# Reshaping a minibinder for a type III secretion chaperone

The starting design is a 69-residue, four-helix minibinder, modelled against an LcrH/SycD family type III secretion chaperone from Nitratidesulfovibrio. All structures and outcomes here come from prediction, and no binding has been measured.

Target sequence: MSTSYQHSGPEFTEAQMQAMVDGLFAGASIGAVCNMQQEQLEAGYALAYNLYTAGNYRDAETMFRALCVYDHNDERYWLGLAGCRQAQGDLAGAIDAYGLAGAASALGDPAPFVHAGICYMKLGDTENARNTFAGVPFIGDPDNDTHAAMHRKAEAMLELLAGERP

Starting binder: MSRREFLAAIIKGMSPESALLFLFLLASFFDGGDDDELLDEVVEVLEEQFDEDSQDGRLVRLVARRARR

The predicted pose of the binder on its target:
Amino acid sequence: MSTSYQHSGPEFTEAQMQAMVDGLFAGASIGAVCNMQQEQLEAGYALAYNLYTAGNYRDAETMFRALCVYDHNDERYWLGLAGCRQAQGDLAGAIDAYGLAGAASALGDPAPFVHAGICYMKLGDTENARNTFAGVPFIGDPDNDTHAAMHRKAEAMLELLAGERP
Amino acid sequence: MSRREFLAAIIKGMSPESALLFLFLLASFFDGGDDDELLDEVVEVLEEQFDEDSQDGRLVRLVARRARR
């Protein structure tokens, strides 16, 4: 029971899929179960950030991926991962990570979606760029100055794209 | 544009693996006993993206069921 479109990855039985889902939910608390010290996570983040600012995007990406495993609900780690991928030219991988940053913020931070829209523009995918920017005002709080700035940036990007329809 | 249309656009642009992880991450904020309209909208969008009988479609339903119990 596989689709001809998706030949990537193995096919699983219902029992295997159930075990995978149960494991994912068990893993959602890995950091809490392992009693990871917040100071260890902050030290790792600082190092990953320093590697990123030094232009060592490959090593920074590796560290951000590990941070995401230990605390998948910290938006900063997904944003760092996305930024590393974007800097390395992996725009599709960056878009995925920006979307996950948004999910990690419980869809409360508009910034990842502004970044994703810009990645779509760099790919030449103007339709997805417009759709992404158009949705940014639904995210966050317009009374939050940072969120409002992201809303205005998304509107400006939409205006830019209005003259570039295929 | 509605929030549901926005979610559909975001999820459509992601790899299938990332779209499933998107659901997992959101579910971690919403206990299975809560009335979660956002989670329901994400589940509906994902069910539309994957064939009902596909492996990915079955995974979406299993994740949704586990999140709500």
């Amino acid at each position: 029971m596989s689709t001809s479109y998706q030949h990537s990855g193995p096919e699983f039985t219902e029992a295997q899929m159930q075990a995978m889902v149960d494991g994912l939910f068990a893993g959602a608390s890995i950091g809490a179960v392992c009693n990871m010290q917040q100071e260890q996570l902050e030290a790792g983040y600082a190092l990953a950030y320093n590697l990123y600012t030094a232009g060592n995007y490959r090593d920074a990406e590796t560290m951000f991926r590990a941070l995401c495993v230990y605390d998948h609900n910290d938006e900063r780690y997904w944003l760092g991962l996305a930024g590393c991928r974007q800097a390395q030219g992996d725009l599709a991988g960056a878009i995925d990570a920006y979307g996950l940053a948004g999910a990690a913020s419980a869809l409360g931070d508009p910034a990842p979606f502004v970044h994703a829209g810009i990645c779509y523009m760099k790919l030449g995918d103007t339709e997805n760029a417009r759709n992404t920017f158009a949705g940014v005002p639904f995210i966050g709080d317009p009374d939050n100055d940072t969120h409002a700035a992201m809303h205005r940036k998304a509107e400006a990007m939409l205006e830019l794209l209005a003259g570039e329809r295929p | 544009m509605s929030r549901r249309e926005f979610l559909a656009a975001i999820i459509k642009g992601m790899s299938p693996e990332s779209a499933l992880l998107f659901l997992f991450l959101l579910a971690s904020f919403f206990d299975g006993g809560d009335d979660d309209e956002l989670l329901d909208e994400v589940v509906e969008v994902l069910e539309e993206q994957f064939d009902e009988d596909s492996q990915d479609g079955r995974l979406v339903r299993l994740v949704a069921r586990r999140a709500r119990r």

The binder's first helix rests Phe6 and Ile10 against target Phe113. In the following loop, binder Met14 lies across target Asp96, Gly99 and Leu100. Helix 2 runs along a largely nonpolar surface around target Trp78, Leu100 and Ala103. Helix 4 covers target Met17, Val21 and Phe25, with salt bridges from binder Arg58 to target Glu14 and binder Arg66 to target Asp22.

Each candidate makes one or more swaps in the binder and is compared with the running best, initially the starting design.

## 1. Position 14

What does p.Met14His do in the loop after helix 1?

Predicted binding is far weaker, and the swap is dropped. Methionine packs against target Asp96, Gly99 and Leu100, whereas histidine yields no reliable pose. A rigid, polar ring probably cannot follow this surface as a flexible, greasy chain does.

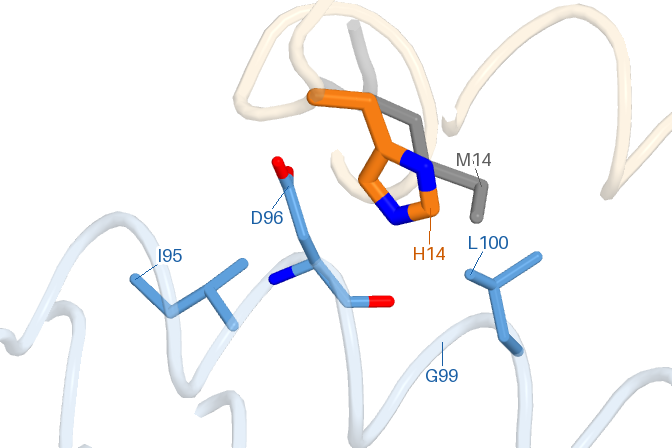
The p.Met14His swap beside target Asp96, Gly99 and Leu100, with the old side chain gray, the new one orange and target residues blue. These views use one predicted model apiece and draw its polar contacts as dashes; the text follows the consensus of the predictions, so the two can differ.

## 2. Positions 18 and 27

How do p.Ser18Ala and p.Ala27Thr, both in helix 2, fare together?

The candidate is predicted to bind better and becomes the running best. Binder Ala18 gives up serine's hydrogen bond to target Asp96 but still packs there, while Thr27 keeps alanine's contact with target Phe25. The contacts do not explain the gain. Alanine's preference for helices or threonine's extra bulk might contribute.

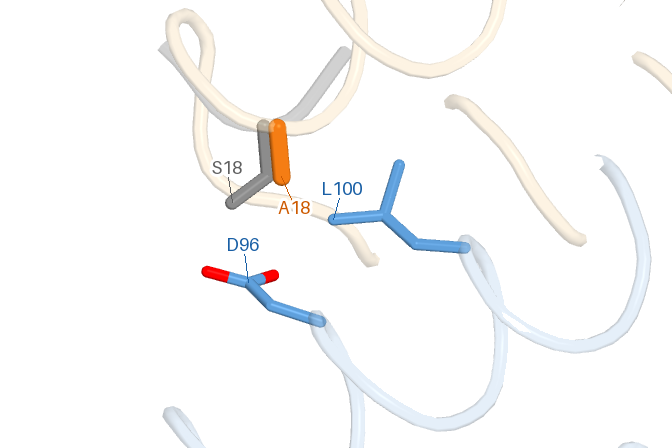
The p.Ser18Ala swap near target Asp96 and Leu100.

## 3. Position 25

What follows from p.Leu25Ile, midway along helix 2?

The modelled interface improves, and the swap is kept. Both isomers touch target Trp78, Leu100 and Ala103, but isoleucine trades target His72 for Ala104. Binder Phe29 also regains a contact with target Asn73. With size unchanged, branching nearer the backbone seems to suit this site.

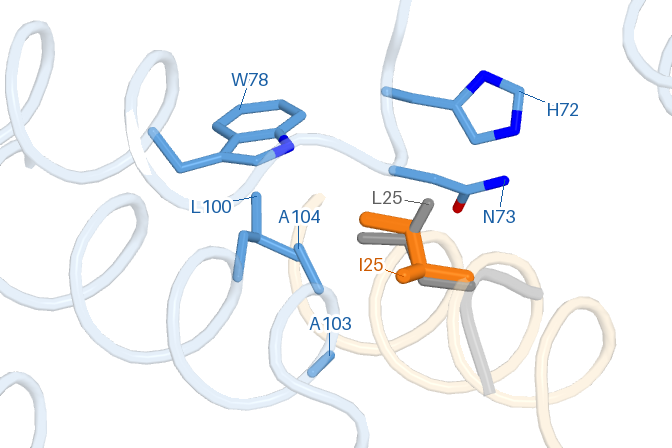
The p.Leu25Ile swap among target His72, Trp78, Leu100, Ala103 and Ala104.

## 4. Positions 24, 29 and 31

What happens with p.Phe24Leu and p.Phe29Arg in helix 2, plus p.Asp31Pro just beyond it?

Predicted affinity is lower, so the running best stands. Shrinking binder residue 24 preserves contact with target Leu24 but loses target Phe25 and His72. Binder Arg29 retains the ring's partners and adds a hydrogen bond to the backbone of target Ala104. Residue 31 makes no lasting contact either way. Lost aromatic packing at 24 is a plausible, unproven cause.

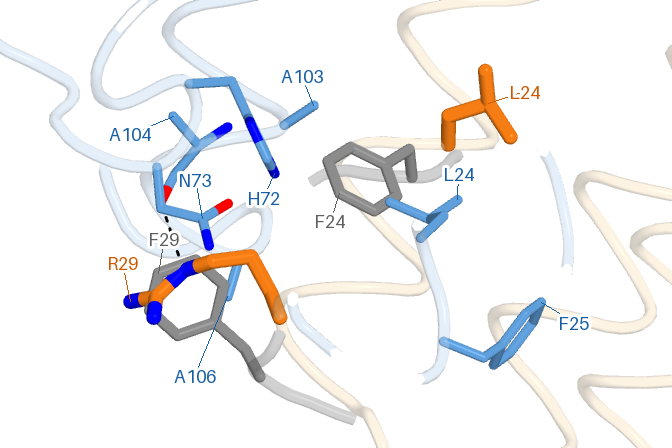
The p.Phe29Arg and p.Phe24Leu swaps near target Leu24, Phe25, His72, Asn73 and Ala104.

## 5. Positions 9, 27 and 58

How does the binder respond to p.Ala9Met, p.Thr27Met and p.Arg58Ser, spread over three helices?

It is predicted to bind worse, and none is kept. Binder Met9 reaches target Asn131 and Thr132, and Met27 adds target Leu24. However, Ser58 only grazes target Met17, where arginine packs, and binder Met1 loses target Asn131 and Phe138. The added bulk may displace existing contacts, though no swap can be singled out.

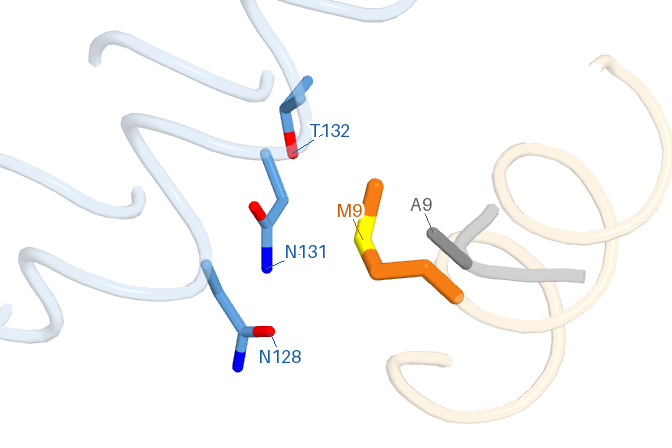
The p.Ala9Met swap beside target Asn128, Asn131 and Thr132.

## 6. Positions 22, 29 and 66

What comes of p.Phe22Val and p.Phe29Tyr in helix 2, with p.Arg66His in helix 4?

The modelled interface deteriorates sharply, and the candidate is set aside. Binder Val22 loses target Gly99 and Leu107, though it picks up Leu100. Binder His66 reduces the salt bridge with target Asp22 to a hydrogen bond. Binder Tyr29 gains hydrogen bonds to the backbone of target Asn73 and Ala104, but these apparently cannot offset losing a large ring and a charge pair.

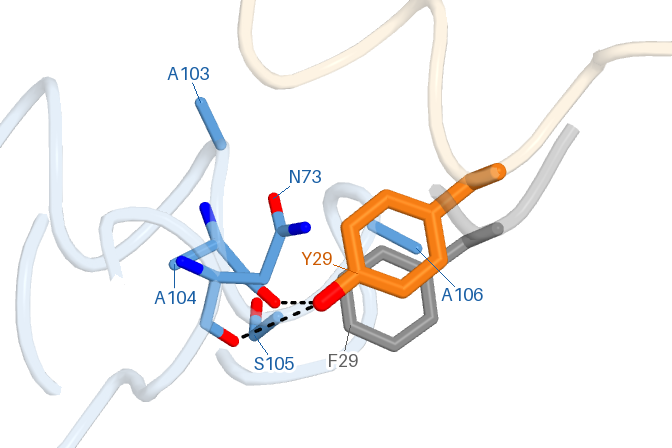
The p.Phe29Tyr swap near target Asn73, Ala104 and Ala106.

## 7. Positions 7, 10 and 62

Where do p.Leu7Ala and p.Ile10Val in helix 1, with p.Leu62Met in helix 4, lead?

Predicted binding is weaker, and all three are discarded. Binder residue 7 still just brushes target Leu107, and Val10 keeps target Phe113. Binder Met62 holds target Met17 but exchanges Gln18 and Val21 for Glu14. That shift toward a charged neighbor, or the trimming of helix 1, could loosen nonpolar packing.

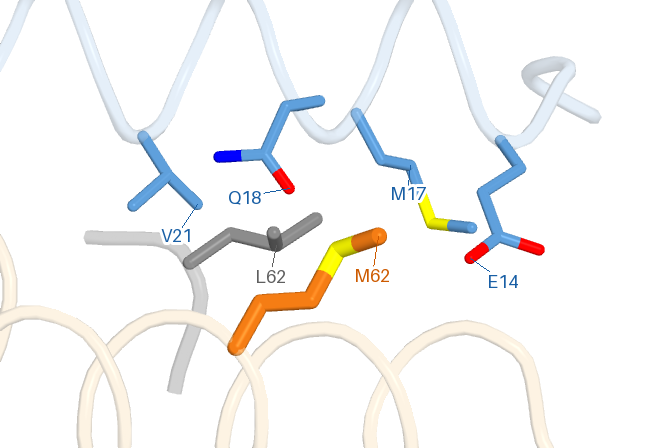
The p.Leu62Met swap among target Glu14, Met17, Gln18 and Val21.

## 8. Positions 25 and 65

What is the effect of p.Ile25Val in helix 2 and p.Arg65Ile in helix 4?

This pair lowers predicted affinity and is not kept. Binder Val25 touches target His72 but no longer reaches Trp78 or Leu100, suggesting that branching is not enough without isoleucine's extra carbon. Binder Ile65 also gives up arginine's faint contact with target Glu14, so it may share the cost.

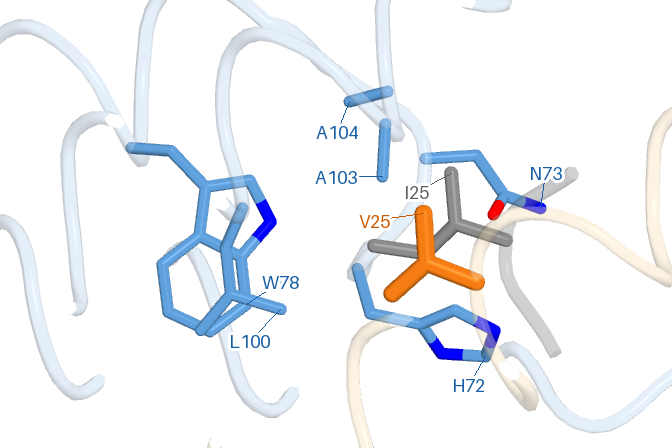
The p.Ile25Val swap near target His72, Trp78 and Leu100.

## 9. Positions 11, 31 and 67

How do p.Ile11Ala in helix 1, p.Asp31Pro after helix 2 and p.Ala67Leu in helix 4 combine?

Predicted binding is stronger, making this the running best. Binder Pro31 and Leu67 both pack on target Phe25, which aspartate misses and alanine only skims. Residue 11 has no lasting target contact in either form. Surrounding the target's ring with nonpolar side chains probably helps, although proline makes no such contact in candidate 4 and cannot take the credit alone.

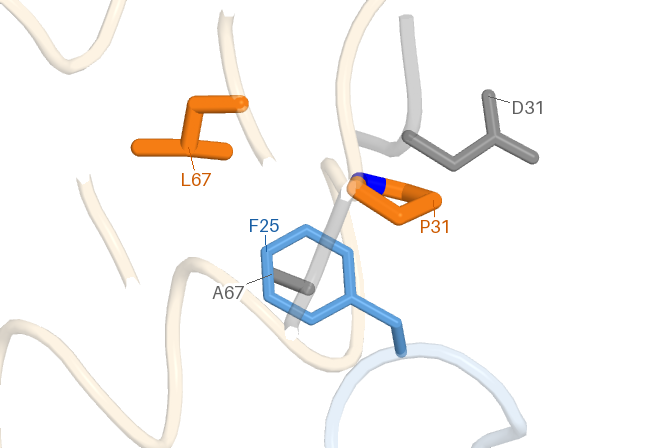
The p.Ala67Leu and p.Asp31Pro swaps around target Phe25, with the old binder laid onto the new pose.

## 10. Positions 4 and 29

What if p.Arg4Ala in helix 1 accompanies p.Phe29Arg?

Predicted affinity is about the same, and the running best stays. Binder residue 4 remains off the interface. Arg29 keeps target Ala106, loses Asn73 and replaces packing on Ala104 with a hydrogen bond to its backbone. The trade looks even, which suggests that arginine is not the main problem in candidate 4.

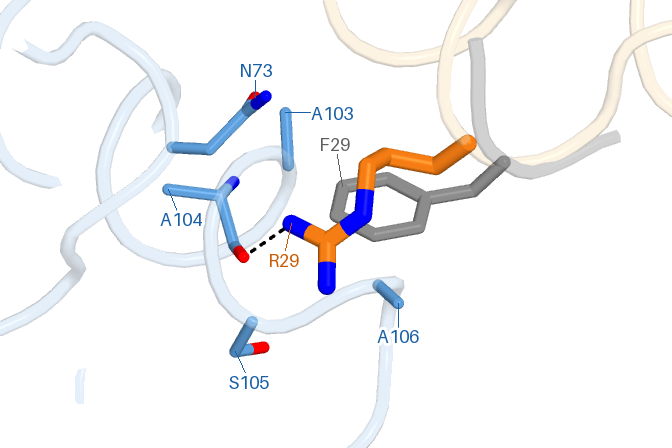
The p.Phe29Arg swap beside target Asn73, Ala104 and Ala106.

## 11. Positions 2, 49 and 51

What do p.Gln49Lys in helix 3 and the loop swaps p.Ser2Thr and p.Asp51Pro produce?

The modelled interface is essentially as good as before, and none is adopted. Binder residue 2 grazes target Phe138 either way, residue 49 makes no steady contact, and Pro51 loses only a faint touch on target Ser4. These positions seem too peripheral to matter much.

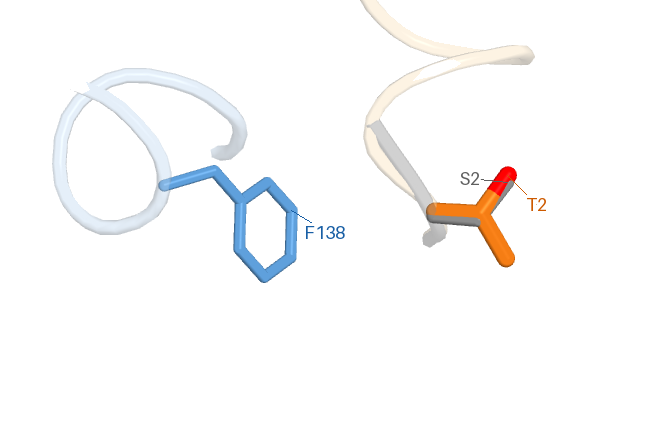
The p.Ser2Thr swap near target Phe138.

## 12. Position 47

What does reversing a charge in helix 3 with p.Glu47Arg do?

Predicted binding hardly changes, so glutamate stays. Neither side chain engages the target, which probably leaves the charge without a partner to attract or repel. A new contact between binder Asp56 and target His7 brings no evident benefit.

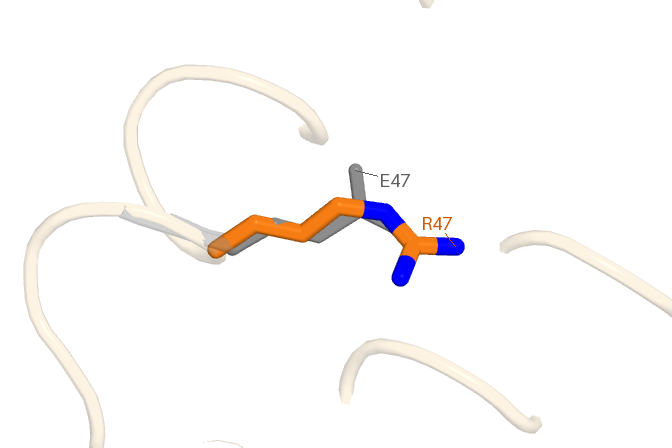
The p.Glu47Arg swap, with no target residue close enough to be drawn.

## 13. Positions 3 and 14

How does the design take p.Arg3Glu in helix 1 together with p.Met14Ala?

It is predicted to bind far worse, and both are dropped. Binder Arg3 packs on target Phe138 and Met14 on target Asp96, Gly99 and Leu100, but the variant has no dependable pose. Given the result with histidine, losing methionine's fit is the likelier cause, though Glu3 may contribute.

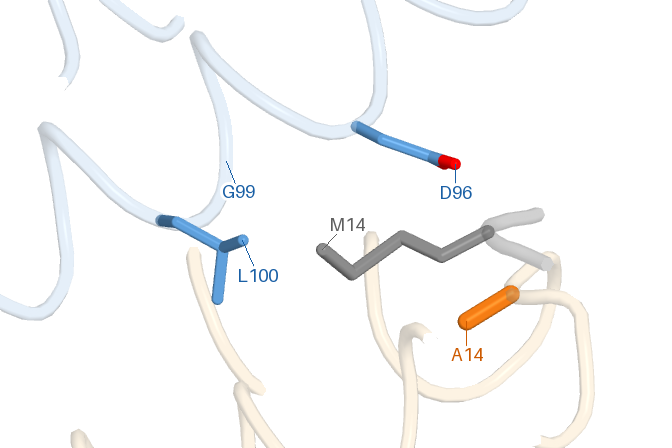
The p.Met14Ala swap near target Asp96, Gly99 and Leu100, with the variant laid onto the earlier design's pose.

## 14. Positions 31, 38 and 59

What results from p.Pro31Phe, with p.Leu38Met in helix 3 and p.Leu59Tyr in helix 4?

The modelled interface deteriorates, leaving the running best in place. Binder Phe31 keeps target Phe25, and Met38 packs more fully on target Leu107. Binder Tyr59 leaves target Met17 for Met20 and Val21, while binder Ile25 loses target Trp78 and Ala104. The larger rings may disturb the fit, but the cause is unresolved.

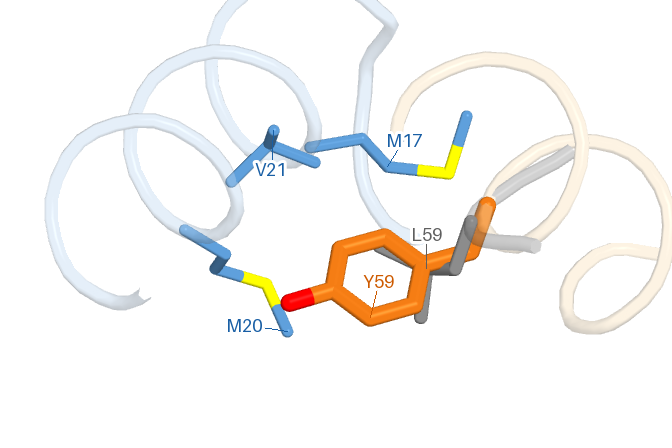
The p.Leu59Tyr swap among target Met17, Met20 and Val21.

## 15. Positions 10 and 66

What happens when p.Ile10Ala is paired with p.Arg66Trp?

Predicted affinity is much lower, and neither is retained. Binder Ile10 packs on target Phe113 and Thr132, while Arg66 pairs with target Asp22 and lies against Phe25. The variant cannot be placed reliably. Alanine removes nonpolar bulk and tryptophan removes the charge, so either could be responsible.

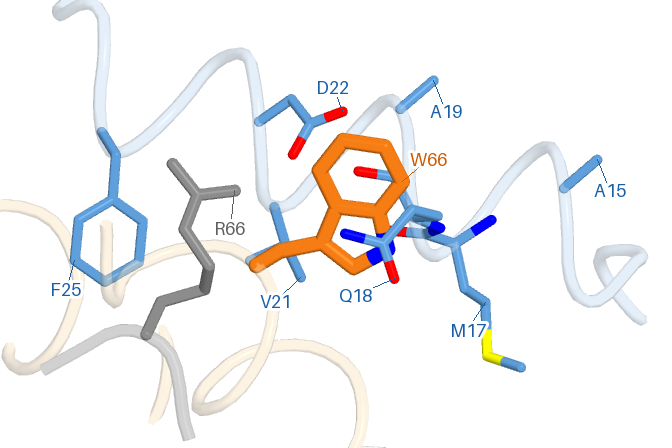
The p.Arg66Trp swap near target Val21, Asp22 and Phe25, with the variant laid onto the earlier design's pose.

## 16. Position 6

How does p.Phe6Asn in helix 1 fare?

Predicted binding is far weaker, and phenylalanine stays. Its ring touches target Phe113, Thr132, Gly135 and Ile139, whereas asparagine reaches only Gly135 and Phe138. Binder Met1 and Ile10 lose contacts too. A small polar amide probably cannot fill this nonpolar site or steady its neighbors.

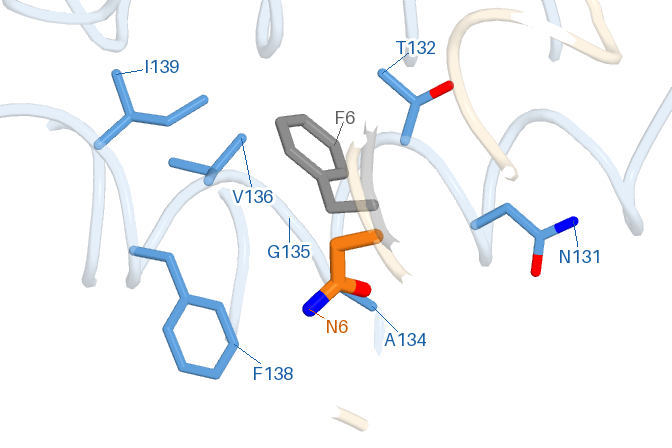
The p.Phe6Asn swap among target Thr132, Gly135, Phe138 and Ile139.

## The overall best

Candidate 9 is the best design and is predicted to bind far better than the start, with a confidently modelled interface. It carries p.Ile11Ala, p.Ser18Ala, p.Leu25Ile, p.Ala27Thr, p.Asp31Pro and p.Ala67Leu.

Final binder: MSRREFLAAIAKGMSPEAALLFLFILTSFFPGGDDDELLDEVVEVLEEQFDEDSQDGRLVRLVARRLRR

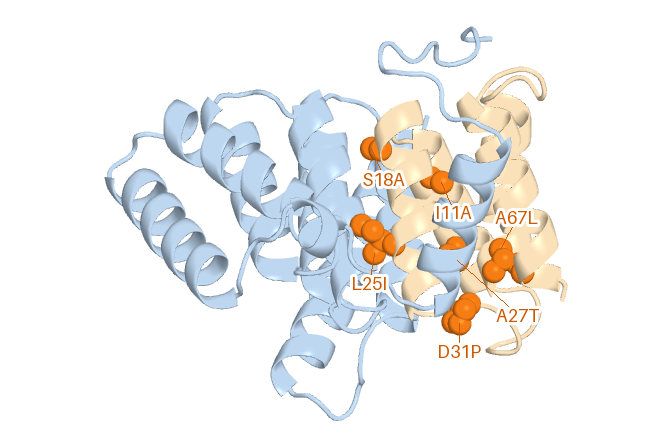
The whole final complex, with the target pale blue, the binder pale orange and side chains that differ from the start as orange spheres.

## What this target wants

The predictions favor closely fitted nonpolar side chains. Single swaps give the clearest support: an aromatic ring at binder position 6 against target Phe113 and Ile139, flexible methionine at 14 over target Gly99 and Leu100, and isoleucine at 25 by target Trp78 and Ala103.

Grouped swaps suggest, less firmly, keeping binder Ile10, Phe22, Phe24, Leu59 and Leu62, surrounding target Phe25 with binder Thr27, Pro31 and Leu67, and preserving the salt bridge from binder Arg66 to target Asp22. Binder position 29 appears to accept phenylalanine or arginine, and positions 2, 4, 47, 49 and 51 tolerate the changes tried.

The predictions argue against shrinking the nonpolar anchors, making them polar, or assuming that extra bulk or another hydrogen bond will make up for lost packing.